Our target is an ester cyclase from Ktedonobacterales: MKKSELVRLLYEEVLNKGRLELLDELFAAQFVDHSTPEQPCGPAGVRQYIEELRRGFPDLRVVVEDVITEGEKLVVRTTWQGTHLGLYEGHEPDGRQALRSMIQIFVVRDGRLSEEWNEGEGLLDS

We start from this nanobody, numbered sequentially along its chain: QVQLQESGGGLVQAGGSLRLSCAASGTIFSIDIMGWYRQAPGKERELVAGILPDGITNYADSVKGRFTISRDNAKNTVYLQMNSLKPEDTAVYYCAVWERLDPTTYETPRYWGQGTQVTVSS

Structure prediction before any mutation:
């Protein structure tokens, strides 16, 4: 799968629309998010993360700002927004709105996302 | 500017029901999420329920299954149907409105009603 299609499906279809059935096509079985070492490997860990995120922020909206590619690397700069309306990371919802910038660095192998690093403030960070 | 007018509060026996309404007027095109908070004597204000323009809802665990939030987008009105009321539901209930996300302006509900008292007797 081309990097541009990986970006479109991950952000527009999975994160913004909740099409979690696509995760097996997007992520390698041994996918690792190095910035979240406790996350289970592969699509199962990604599913768990996205389910928790969308439960906490049911109006979650992610906008892709920049896409940069070099060799196997795929770098995506995004803006994440939502309203804290559900339990998230052990915190009861208070209705606060969040807007955060994020940079995600992926390694793409065999047309799938295989590794990730990310930088940015979390949605509940002040 | 948005003005919120609440109605439907009152005194009810445990196990009873009430329906709260809140109509928004003014510059209503900026309204996004609508919801309800409550504050019991001596307690902090808590989110009870929220509803997105597309009808997605969220509830505090303490009211889930007993309360139903709904909205009429044409009337810019939010409702809270409160069933199986308990004495611990006694509080002042506040209508709240969020504006569409604007990172320069708001991190909390932008507009609040004056509140309506709900009292549940045993």
């Amino acid at each position: 799968m081309k990097k541009s299609e990986l970006v479109r499906l991950l952000y527009e279809e999975v994160l913004n629309k909740g099409r979690l059935e696509l995760l097996d096509e997007l992520f390698a079985a041994q996918f690792v998010d190095h910035s979240t070492p406790e996350q289970p490997c592969g699509p199962a860990g990604v599913r768990q993360y996205i389910e928790e995120l969308r439960r906490g922020f049911p109006d979650l909206r992610v906008v892709v700002e920049d896409v940069i590619t070099e060799g196997e690397k795929l770098v995506v700069r995004t803006t994440w927004q939502g309203t804290h309306l559900g339990l998230y990371e052990g915190h009861e919802p208070d209705g606060r709105q969040a807007l955060r910038s994020m940079i995600q660095i992926f390694v793409v192998r065999d047309g799938r996302l295989s590794e990730e690093w990310n930088e940015g403030e979390g949605l509940l960070d002040s | 500017q948005v003005q919120l007018q609440e109605s439907g509060g009152g005194l009810v026996q445990a196990g009873g029901s009430l329906r709260l309404s809140c109509a928004a007027s003014g510059t209503i095109f900026s309204i996004d999420i609508m919801g309800w908070y409550r504050q019991a004597p001596g307690k902090e204000r808590e989110l009870v329920a929220g509803i997105l323009p597309d009808g997605i809802t969220n509830y505090a665990d303490s009211v889930k299954g007993r309360f139903t939030i709904s909205r009429d987008n044409a009337k810019n009105t939010v409702y809270l149907q409160m069933n199986s009321l308990k004495p611990e539901d006694t509080a002042v209930y506040y209508c709240a409105v969020w504006e569409r996300l604007d990172p320069t302006t708001y991190e909390t509900p932008r507009y609040w009603g004056q509140g309506t008292q709900v009292t549940v007797s045993s």

Every structure and change in binding here is a computational prediction, and none is confirmed by experiment.

We begin with Trp98→Ser in the nanobody's CDR3, and predicted affinity decreases. The model cannot place either version reliably on the target, so we have no contacts to explain why trading a large aromatic ring for a small polar group hurts. We keep the starting sequence.

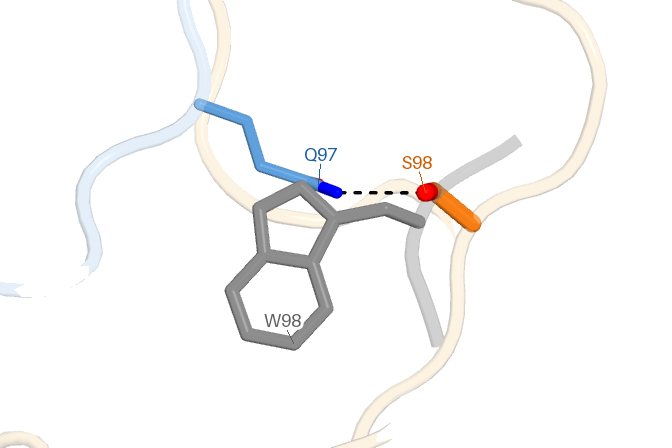
Trp98→Ser near target Gln97, with the old binder overlaid on the new pose, the old side chain in gray, the new one in orange and target residues in blue. These views use one predicted model apiece and draw its polar contacts as dashes; the text goes by what most predictions agree on, which may be fewer bonds.

Next comes Asn58→Gly in CDR2, and this design is expected to be a far stronger binder. The nanobody now settles into a defined position, with Gly58 just grazing target Leu85. Since glycine has no side chain, the gain may come from clearing space or freeing the backbone. This becomes the best design so far.

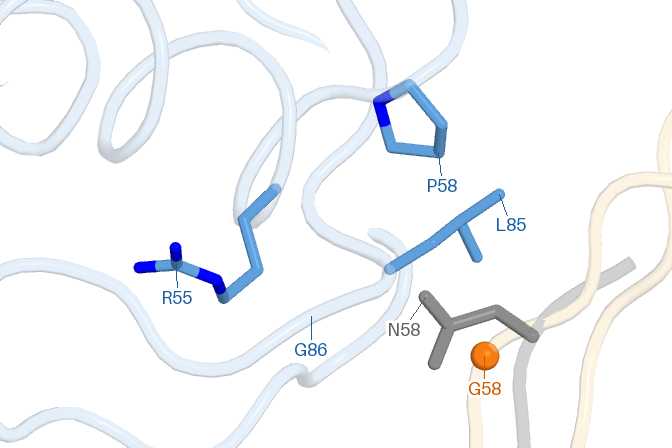
Asn58→Gly, with target Arg55, Pro58, Leu85 and Gly86.

On that background we try Tyr106→Phe in CDR3, which is less likely to bind, by the model. Either ring makes only glancing contact with target Gln97. The tyrosine's hydroxyl seems to be worth having, though the contacts don't tell us why.

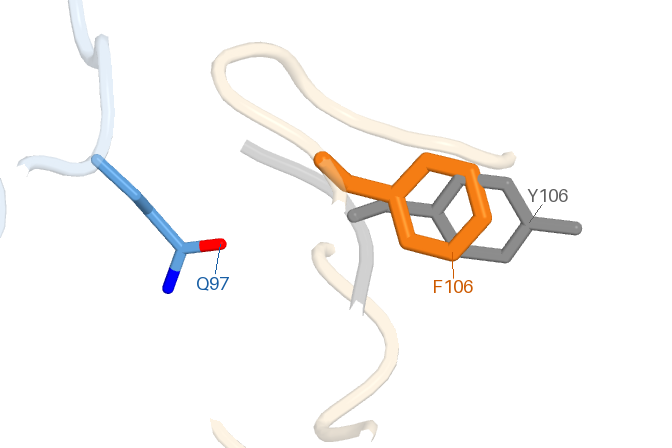
Tyr106→Phe beside target Gln97.

With Leu52→Trp in CDR2, predicted affinity decreases sharply. The leucine rests against Pro58 and Asp59 in a target loop, whereas the tryptophan version has no dependable placement. Its double ring may simply be too bulky for this spot.

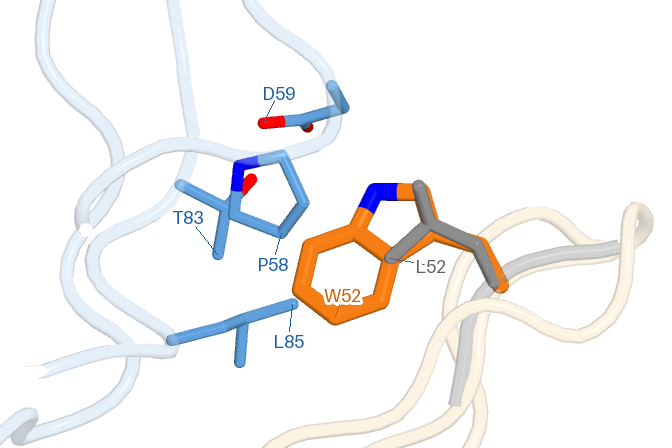
Leu52→Trp overlaid on the earlier design's pose, with target Pro58, Asp59, Thr83 and Leu85.

Now take Thr57→Ala, also in CDR2: predicted affinity increases. Neither residue touches the target consistently, and the nanobody's Pro103 actually loses its contact with target Leu99, so the contacts don't account for the gain. A smaller, unbranched side chain might help indirectly, through the shape of CDR2. We carry Thr57→Ala/Asn58→Gly forward as the best design so far.

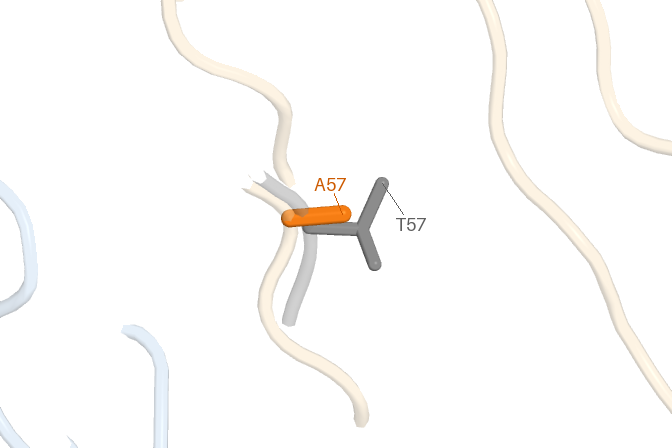
Thr57→Ala, with no target residue near enough to show.

One position earlier, Ile56→Pro is expected to give a much weaker binder. Isoleucine lies against target Pro58, which the new proline hardly reaches, and an added contact between nanobody Asp61 and target Glu92 does not compensate. Proline offers less hydrophobic reach and restricts the backbone, and either could be responsible.

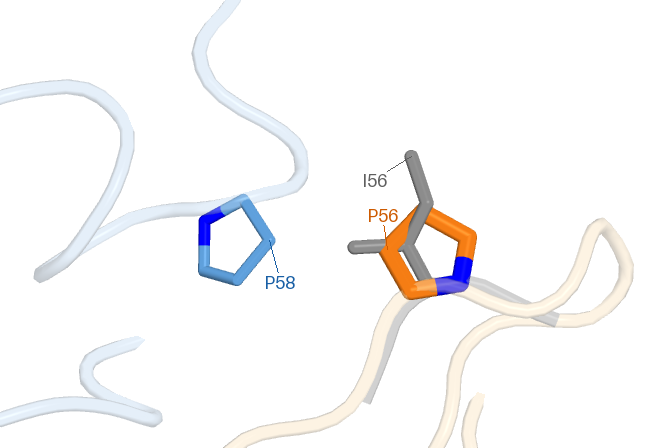
Ile56→Pro beside target Pro58.

Moving to CDR1, Ile33→Phe leaves predicted affinity essentially unchanged. The ring keeps isoleucine's contacts with target Thr83 and Leu85 and extends to Gly95. But its nanobody neighbors adjust: Leu52 trades target Pro58 for Leu85, and Trp98 gives up its packing against target Thr83 and Gly95. Gains and losses plausibly cancel, and we stay with isoleucine.

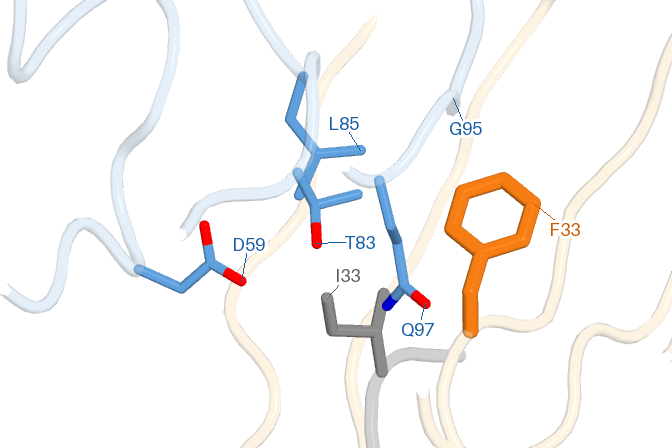
Ile33→Phe among target Asp59, Thr83, Leu85, Gly95 and Gln97.

Back in CDR2, Leu52→Phe makes the nanobody far less likely to bind, by the model. Phenylalanine still meets target Pro58 and Asp59, and it reaches Leu85 as well, so lost contacts are not the explanation. As with tryptophan, an aromatic ring may fit poorly where a branched aliphatic chain sits comfortably. Touching more of the target need not mean fitting it better.

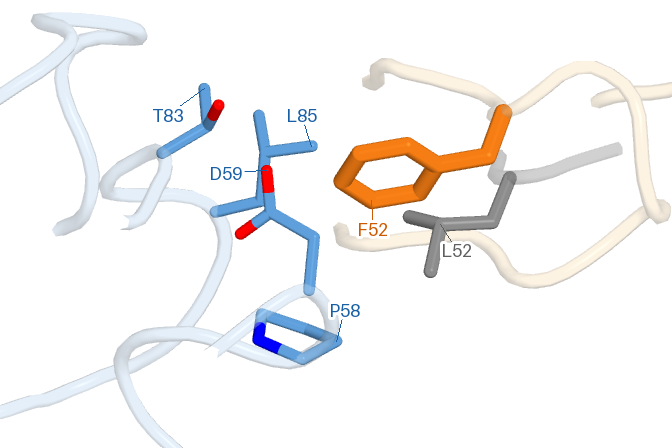
Leu52→Phe, with target Pro58, Asp59, Thr83 and Leu85.

What about reversing a charge in CDR3, with Glu107→Lys? Predicted affinity decreases. Glutamate brushes target Arg96 and Gln97, while lysine forms a hydrogen bond to Gln97, main chain to main chain. Perhaps a negative charge suits the neighborhood of that positive arginine, and the new bond cannot make up for the reversal.

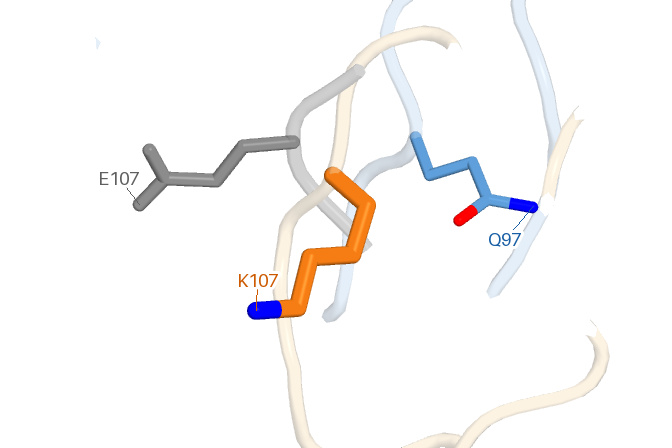
Glu107→Lys beside target Gln97.

The next design carries Leu52→Glu and is expected to be a far weaker binder. Leucine's fit against target Pro58 and Asp59 gives way to an uncertain placement of the whole nanobody. A carboxylate is probably a poor partner for both the nonpolar proline ring and the negative aspartate. Taken with the aromatic substitutions, this suggests that both shape and hydrophobicity matter here.

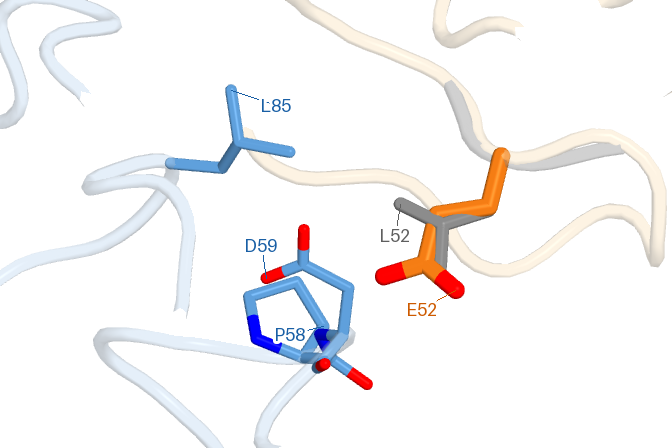
Leu52→Glu overlaid on the earlier design's pose, with target Pro58, Asp59 and Leu85.

When we make Gly58→Pro in the nanobody's CDR2, predicted affinity goes down. Proline sits more fully against target Leu85 than glycine does, and nanobody Leu101 picks up target Gly82. However, nanobody Ile56 comes away from the target's Pro58, and Asp61 loses its backbone hydrogen bond to target Glu92. The rigid ring may gain its local contact by displacing the chain on either side.

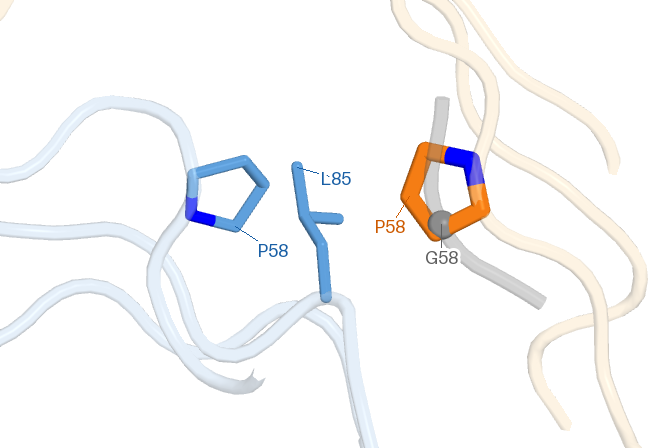
The nanobody's Gly58→Pro, with target Pro58 and Leu85.

Ile33→Lys, in CDR1, brings a large decrease in predicted affinity. Lysine keeps the contact with target Thr83 but not with Leu85, and nanobody Trp98 loses target Thr83 too. Since phenylalanine is tolerated here, the likely trouble is putting a charge where a hydrophobic side chain covers the target's leucine.

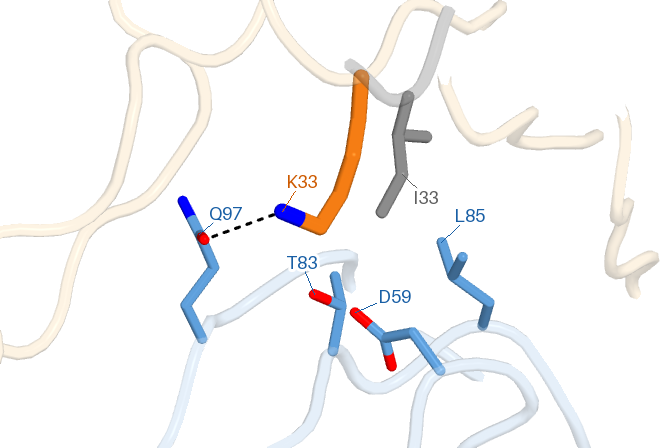
Ile33→Lys among target Asp59, Thr83, Leu85 and Gln97.

Then we have Gly58→Phe, which the model finds much less likely to bind. Where glycine allows a light touch on target Leu85, phenylalanine leaves no reliable complex. Asparagine, proline and phenylalanine all fare worse than glycine, consistent with a position that has little room or needs glycine's backbone freedom.

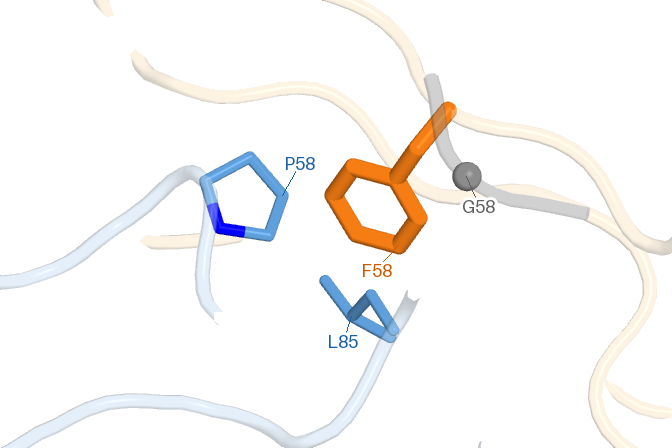
Gly58→Phe, with target Pro58 and Leu85.

Next door, Tyr59→Ala is expected to bind about as well as the best design so far. Both residues hydrogen-bond through their backbone to the backbone of target Leu85, which probably explains why the ring is dispensable. Elsewhere, nanobody Pro103 regains target Leu99, while Ile56 loses target Pro58. With no clear advantage to alanine, tyrosine stays.

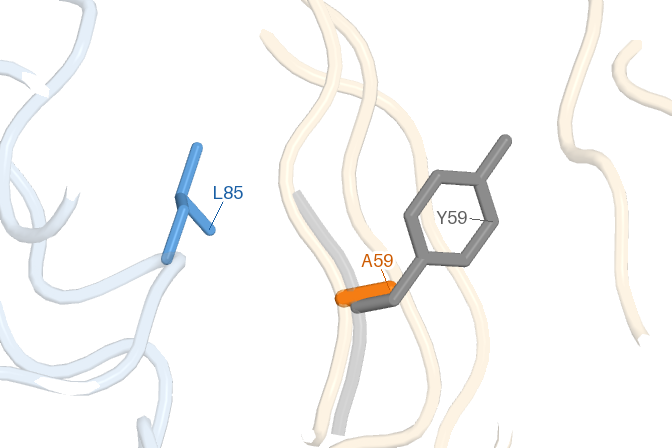
Tyr59→Ala beside target Leu85.

With Pro109→Lys in CDR3, predicted affinity falls steeply. The proline has no lasting contact with the target, yet with lysine the model can no longer position the nanobody with confidence. Contacts don't explain this. Proline may hold CDR3 in a useful shape, or the added charge may be unwelcome.

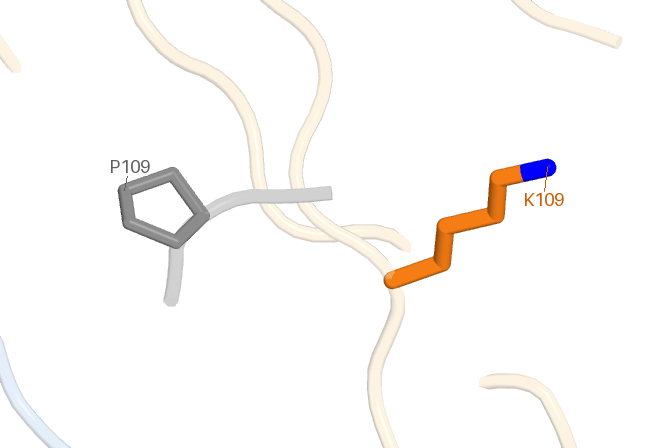
Pro109→Lys overlaid on the earlier design's pose, with no target residue near enough to show.

So the best design overall is Thr57→Ala/Asn58→Gly. It is expected to be a far stronger binder than the starting nanobody, and its interface is predicted with moderate confidence.

Here is its sequence: QVQLQESGGGLVQAGGSLRLSCAASGTIFSIDIMGWYRQAPGKERELVAGILPDGIAGYADSVKGRFTISRDNAKNTVYLQMNSLKPEDTAVYYCAVWERLDPTTYETPRYWGQGTQVTVSS

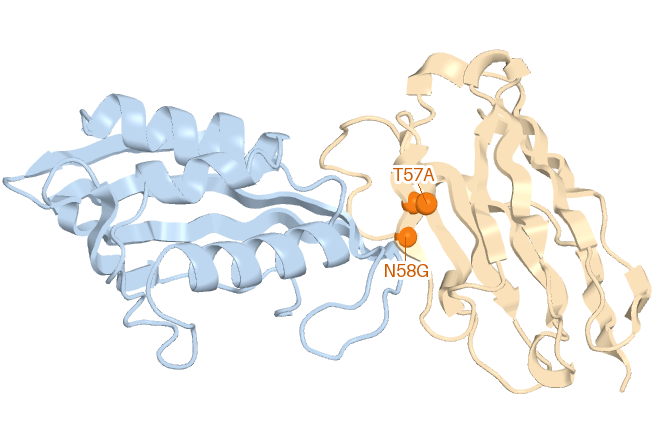
The whole final complex, with the target in pale blue, the nanobody in pale orange and the substitutions Thr57→Ala/Asn58→Gly as orange spheres.

What, then, does this target want from a binder? The predictions favor hydrophobic side chains spread over a patch of its loops and strands. Nanobody Ile33 covers target Thr83 and Leu85, Leu52 meets target Pro58 and Asp59, and Ile56 leans on that same proline. From CDR3, Trp98 lies across target Thr83, Gly95 and Gln97 and hydrogen-bonds to the Gly95 backbone, while Tyr106 rests against target Gln97.

The framework takes part too. Its Leu47 contacts target Leu85, Pro93 and Asp94, and its Tyr37 hydrogen-bonds to the backbone of that aspartate. Backbone hydrogen bonds also link framework Asp61 to target Glu92, despite their like charges, and CDR2's Tyr59 to target Leu85.

In choosing the nanobody's side chains, the predictions favor glycine at 58, alanine over threonine at 57, leucine at 52 and a hydrophobic residue at 33, where isoleucine and phenylalanine do about equally well. Position 59 accepts alanine as readily as tyrosine. In CDR3, they favor keeping Trp98, Tyr106, Glu107 and Pro109, although each is compared with only one alternative. And they steer us away from aromatic rings or a negative charge at 52, proline at 56, added bulk at 58, and lysine at 33, 107 or 109.